Q: The target is thioredoxin from Candidatus Thioglobus sp.

Target sequence: MIKKIVKLSSASCSPCKQYEPIFNSFKSELESLGWTIEILDVTEDRGGAYAQKYGVRGVPATLIIEEGKDPVVKMGVVNSVSDLLDS

Starting binder sequence: SLEELIDRLKDLEEKYAGQSPYFNNFFFSHLLLKRMDDPDEQRDYVEDSLRDYGDQMPPEYVEALRAILEALQ

Computed backbone of the complex, before any changes:
Amino acid sequence: MIKKIVKLSSASCSPCKQYEPIFNSFKSELESLGWTIEILDVTEDRGGAYAQKYGVRGVPATLIIEEGKDPVVKMGVVNSVSDLLDS
Amino acid sequence: SLEELIDRLKDLEEKYAGQSPYFNNFFFSHLLLKRMDDPDEQRDYVEDSLRDYGDQMPPEYVEALRAILEALQ
């Protein structure tokens, strides 16, 4: 069963710099829950392809992609696993 | 030119960053439009943006997007 979280960022994005340590603080918890994590820059081919495919217009953004469910796009800084997964 | 119009989006995105409900985050519509090779895809993207978020955008940004639509036909 595919469970993937994709964090999209850009090097020139000031809020992305603030999000980086916050996301990293709960990344292991997500992995222990069975999520595969990708961290991508939207100015590079793979990150840009995800942004284009999922209609992401801004960063930071976190994509929650789960087989059999509509993808979820969380815009902005997300402070915890609970905030990421509960809405 | 279309390229100049898209570059103007970059300037406006930087100008309005964090200053409106639409610009609470760093937006990069100019990057997505530059990645698109198909004018129909570019048109759909801009039309969707105006439809879904136009009333949250600064008027100057709406005008820049509309200018891109005119250039795309």

A: All structures and binding outcomes here are computed, not measured.

Q: What does the binder mutation Leu32→Thr do?

A: It gives a poorer predicted binder. Leu32, in the binder's second helix, rests against target Ala51 and Gln52, and with threonine no reliable binding pose emerges. A polar hydroxyl may suit this spot badly. The starting design remains the parent, the best so far.

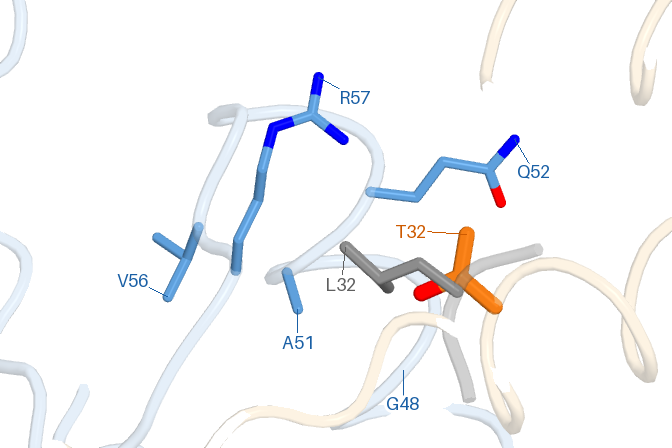
Leu32→Thr, with the old side chain gray, the new one orange, and target residues including Ala51 and Gln52 blue. The close-ups each come from a single predicted structure, whose polar contacts are dashed; the discussion ignores those that don't recur across predictions.

Q: How about Phe26→His + Leu32→Val?

A: This candidate is inferior by the score. The binder's loop residue Phe26 contacts target Cys13 and Val59, sharing a backbone hydrogen bond with the latter. The candidate cannot be placed with confidence, and neither mutation can be blamed alone.

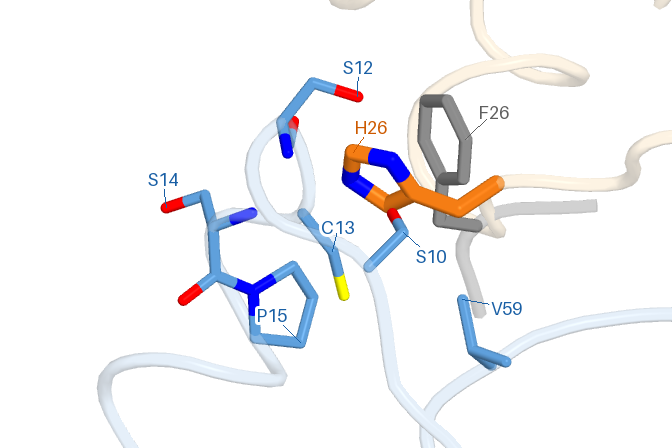
Phe26→His near target Cys13 and Val59.

Q: And Phe27→Trp + Ser29→Pro?

A: The pair makes a poorer predicted binder. Binder Phe27 lies against target Arg57, which binder Ser29 only grazes, and the new pose is uncertain. Proline might disturb the second helix, or tryptophan might crowd the loop.

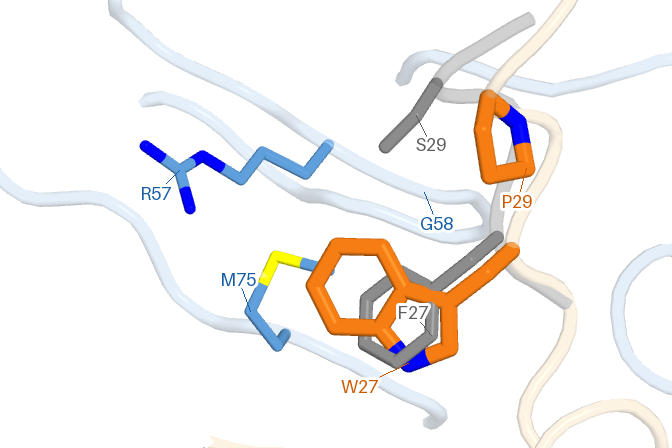
Phe27→Trp + Ser29→Pro with target Arg57, Gly58 and Met75.

Q: What happens with Phe28→Ile?

A: It is superior by the score and becomes the parent. This loop position keeps its contacts with target Val42, Arg57, Gly58 and Val59 and its backbone hydrogen bond to Arg57, while giving up Ala51 and Val56. A compact, branched side chain may fit more comfortably, though the contacts alone do not explain the gain.

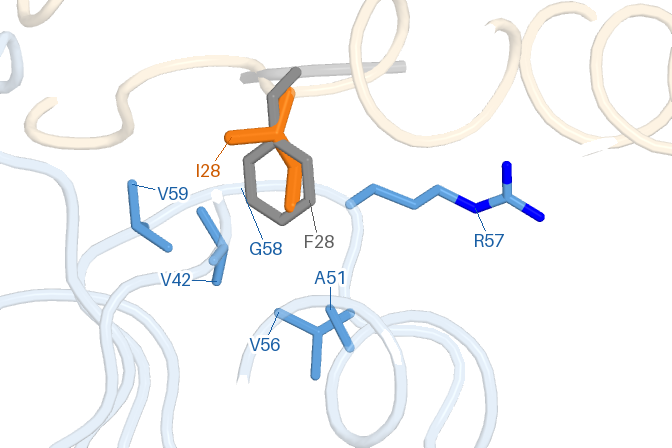
Phe28→Ile among target Val42, Ala51 and Val56 through Val59.

Q: What does Arg35→Tyr do to that parent?

A: The result is inferior by the score. Arg35, in the binder's second helix, sits against Gly48 in a target helix. With tyrosine the pose is unreliable, perhaps because a rigid ring cannot follow the surface as flexible arginine does.

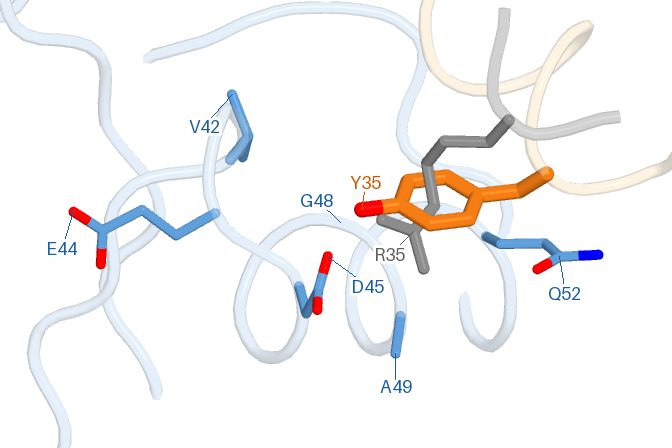
Arg35→Tyr near target Asp45, Gly48 and Gln52.

Q: And Leu32→Val by itself?

A: It is about level by the score, so the parent stays. Valine still reaches target Ala51 and Gln52. Binder Phe23, Met36 and Tyr45 gain contacts with target Met75, Gln52 and Gly55, respectively, without any clear benefit.

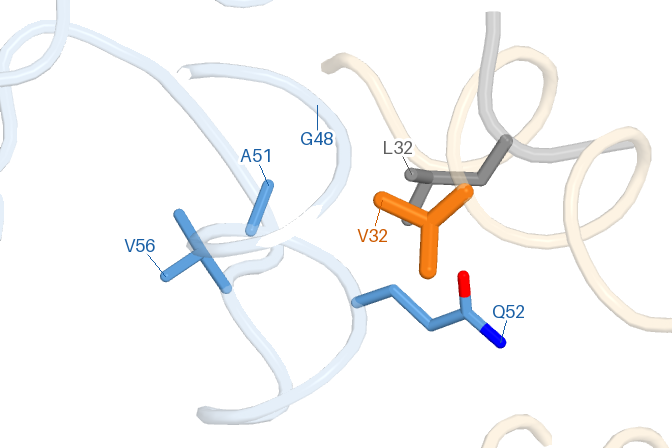
Leu32→Val beside target Ala51 and Gln52.

Q: How does Asn25→Arg + Ile28→Met fare?

A: It is a poorer predicted binder. Binder Asn25 only skims target Val59, Pro60, Met75 and Gly76, whereas binder Ile28 is well seated. With no dependable pose, the effects of the two longer side chains cannot be separated.

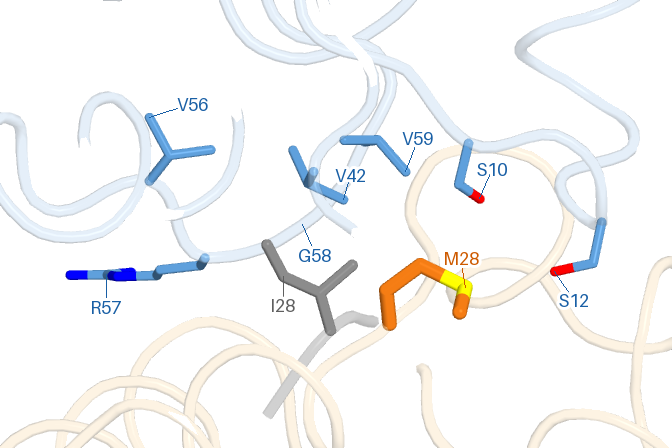
Ile28→Met among target Val42, Arg57, Gly58 and Val59.

Q: What about Leu32→Gly?

A: That candidate is far inferior by the score. Glycine removes the side chain that meets target Ala51 and Gln52, and no convincing pose remains. Since valine is tolerated and threonine is not, the position seems to need a nonpolar side chain. Glycine may also loosen the helix.

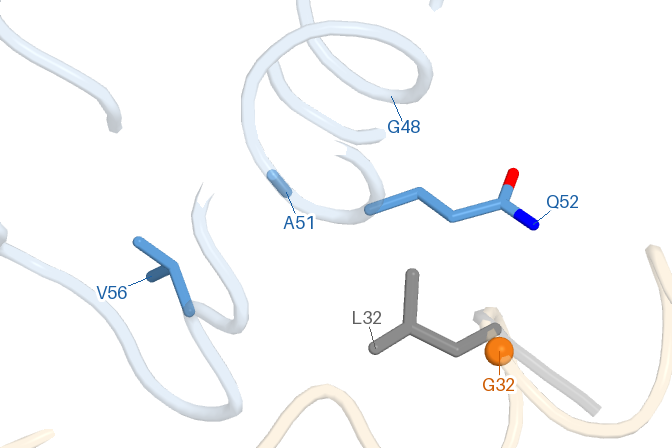
Leu32→Gly beside target Ala51 and Gln52.

Q: And Phe26→Leu?

A: It is a comparable predicted binder and is not carried forward. Leucine preserves the contacts with target Cys13 and Val59, including the backbone hydrogen bond, so an aromatic ring appears unnecessary.

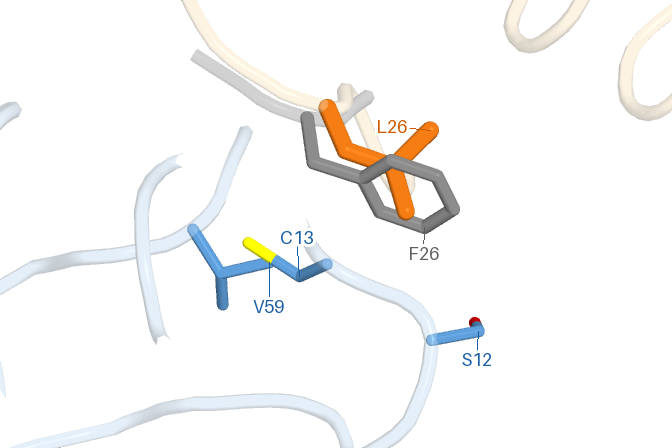
Phe26→Leu with target Ser12, Cys13 and Val59.

Q: What comes of Phe23→Lys + Asn24→Asp?

A: Little changes by the score, and the parent stays. Binder position 23 has no lasting target contact either way, and position 24 only brushes target Pro15, plus Val59 after mutation. Binder Met36 gains contact with target Gln52. These loop positions may tolerate charge because they are peripheral.

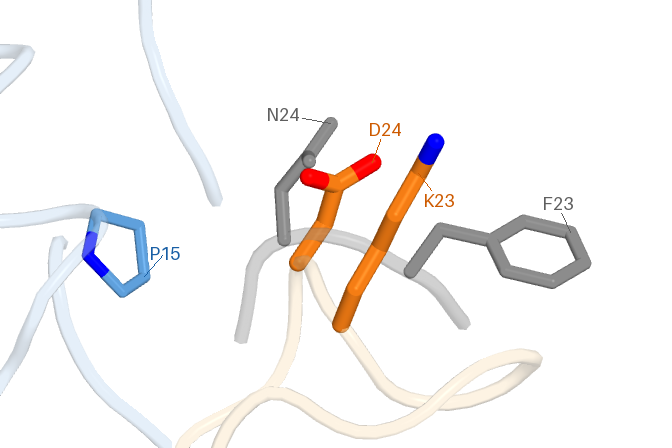
Phe23→Lys + Asn24→Asp with target Pro15.

Q: What about Asn24→Asp + Phe27→Val?

A: This is a better predicted binder, and both mutations pass into the new parent. Binder Asp24 has no steady target contact, while Val27 lightly touches target Arg57 and Gly58, as Phe27 does in the outgoing parent. The contacts do not explain the gain, and neither mutation can take sole credit.

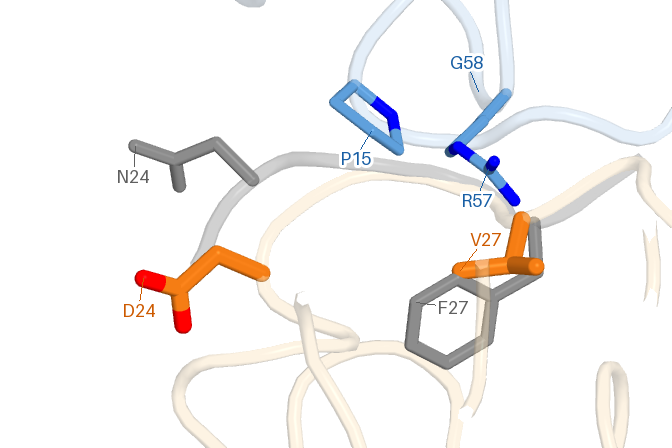
Asn24→Asp + Phe27→Val with target Pro15, Arg57 and Gly58.

Q: How does Ser49→Thr compare?

A: By the score it is roughly equal, so serine stays. In the binder's third helix, threonine keeps the hydrogen bond to target Arg57 and adds packing against it, while binder Tyr45 loses its hydrogen bond to that arginine.

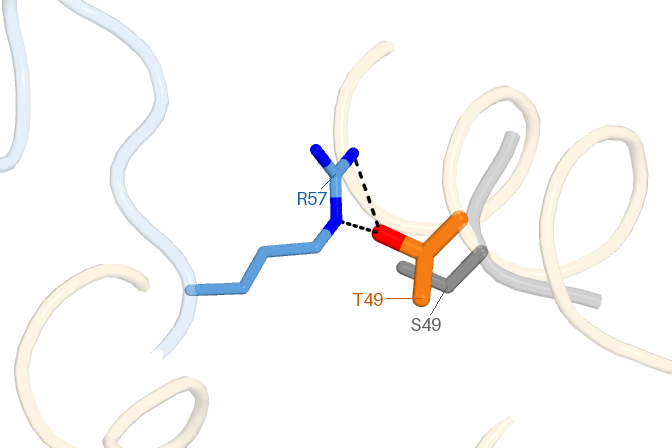
Ser49→Thr beside target Arg57.

Q: And Asn25→Ile + Leu32→Val?

A: This candidate is far superior by the score and becomes the parent. Where asparagine only skims the surface, binder Ile25 settles against target Gly58 and Met75. Binder Val32 keeps target Ala51 but not Gln52.

Binder Phe26, Met36 and Tyr45 gain contacts with target Ser12, Gln52 and Gly55, respectively. Meanwhile, target Arg57 loses packing from binder Ile28 and a hydrogen bond from Tyr45, and target Gln52 loses one from binder Arg35. Because Leu32→Val alone is neutral in an earlier parent, new hydrophobic contact at position 25 is the likelier cause.

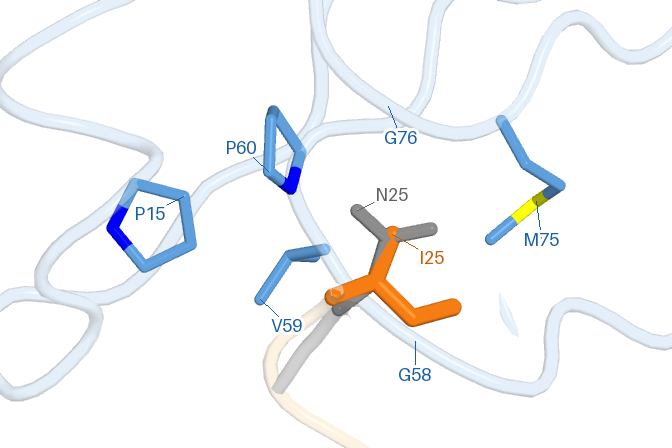
Asn25→Ile near target Gly58, Val59 and Met75.

Q: What does Ile25→Ser do?

A: It makes a far poorer predicted binder. The close fit against target Gly58 and Met75 gives way to glancing contact with Val59, Met75 and Gly76, and binder Phe26 loses target Ser12. This supports a preference for nonpolar bulk at position 25.

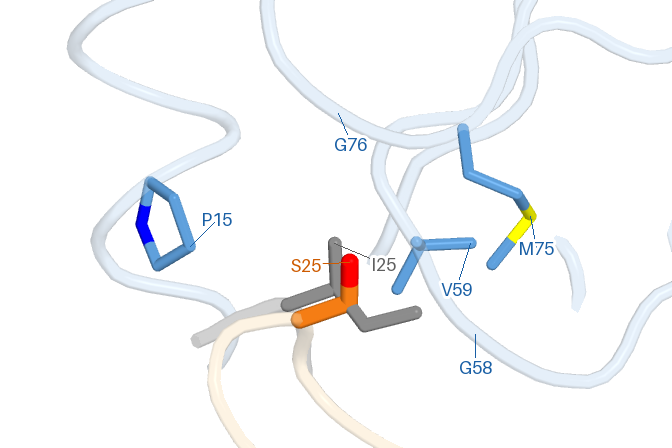
Ile25→Ser near target Gly58, Met75 and Gly76.

Q: How about Tyr45→Met + Ser49→Gly?

A: Together they are far inferior by the score. Tyr45, in the binder's third helix, lies against target Gly55 and Arg57 and hydrogen-bonds to the backbone of Val56. Methionine keeps only the Arg57 contact, and glycine loses serine's hydrogen bond to that arginine. Either missing hydroxyl could matter.

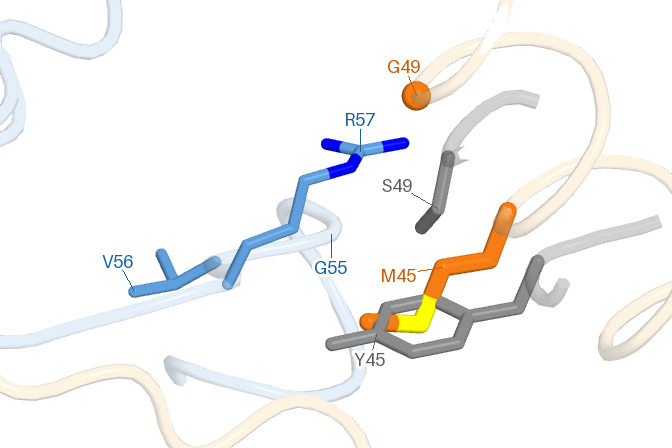
Tyr45→Met + Ser49→Gly with target Gly55, Val56 and Arg57.

Q: And Ser49→Val alone?

A: It is a far poorer predicted binder. Valine only grazes target Arg57, with no hydrogen bond. Binder Tyr45 also loses that arginine, and binder Phe26 loses target Ser12. Similarly shaped threonine is tolerated, which points to the hydroxyl as the important feature.

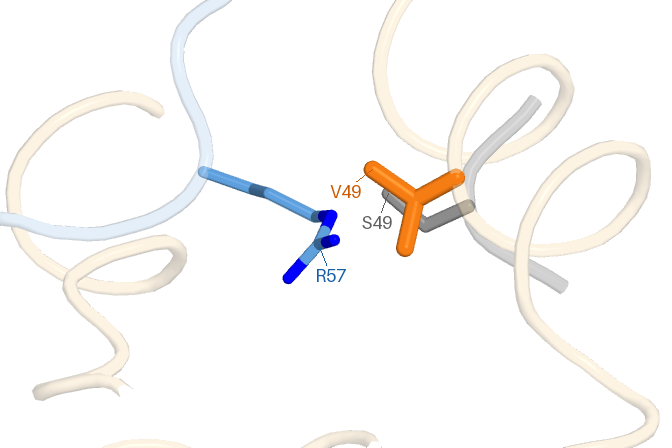
Ser49→Val beside target Arg57.

Q: What happens with Tyr22→Ser + Arg35→Tyr?

A: By the score, the candidate is far inferior. In the parent, binder Tyr22 hardly reaches target Arg57, but binder Arg35 hydrogen-bonds to the backbone of target Asp45 and Gly48. The new pose is uncertain. Losing arginine is a plausible cause, given the earlier Arg35→Tyr result, though Tyr22→Ser may contribute.

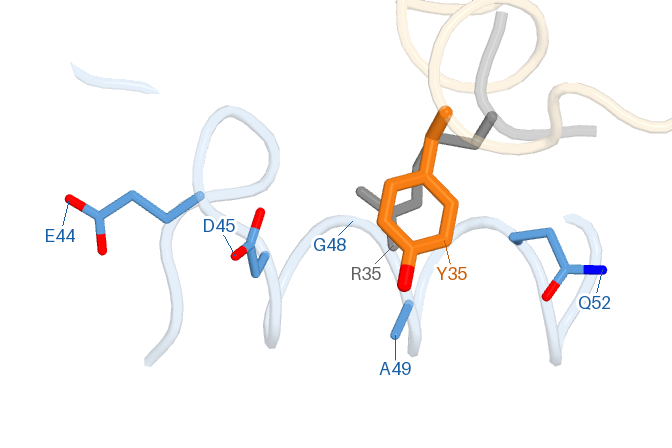
Arg35→Tyr near target Asp45 and Gly48.

Q: And Phe26→Tyr + Val32→Ile?

A: The pair yields a far poorer predicted binder. Yet binder Tyr26 keeps target Ser12, Cys13 and Val59 and the backbone hydrogen bond, while binder Ile32 reaches target Gln52 as well as Ala51. The contacts do not explain the drop or show which mutation causes it.

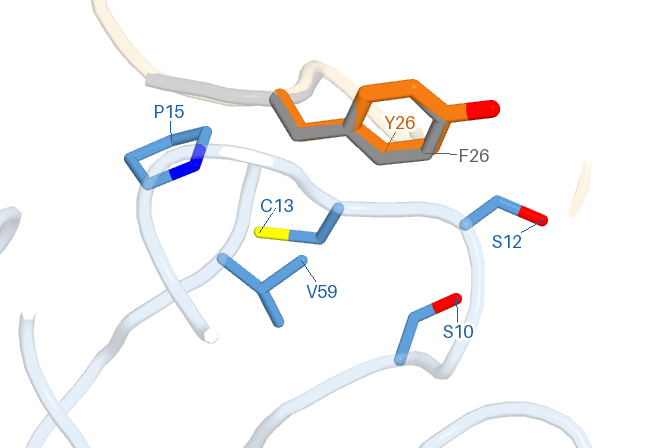
Phe26→Tyr near target Ser12, Cys13 and Val59.

Q: Which design is best overall?

A: The one carrying Asn24→Asp + Asn25→Ile + Phe27→Val + Phe28→Ile + Leu32→Val. It is a far better predicted binder than the start, with a confidently modelled interface.

Final sequence: SLEELIDRLKDLEEKYAGQSPYFDIFVISHLVLKRMDDPDEQRDYVEDSLRDYGDQMPPEYVEALRAILEALQ

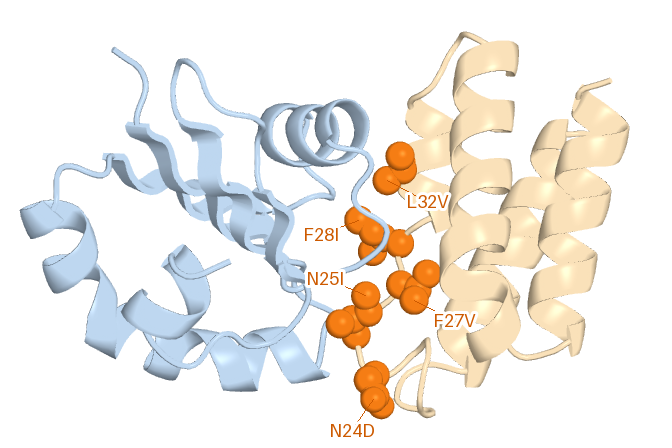
The final complex, with the target pale blue, the binder pale orange and side chains that differ from the start as orange spheres.

Q: What does this target want from a binder?

A: The predictions favor a hydrophobic binder loop along target Arg57 to Val59, held by backbone hydrogen bonds from positions 26 and 28. They prefer isoleucine at 25 and 28, with phenylalanine at 26, where leucine also serves in an earlier parent.

In the binder's helices, they favor valine or leucine at 32 against target Ala51, and arginine at 35 to reach the target backbone. Around target Arg57, they favor a small hydroxyl side chain at binder position 49, accompanied by Tyr45 and Tyr53. Binder Leu31 meets target Thr43, and binder Met36 and Glu41 meet target Gln52, though these three and Tyr53 are untested.

The predictions argue against serine at 25, glycine or threonine at 32, tyrosine at 35 and removing the hydroxyl at 49.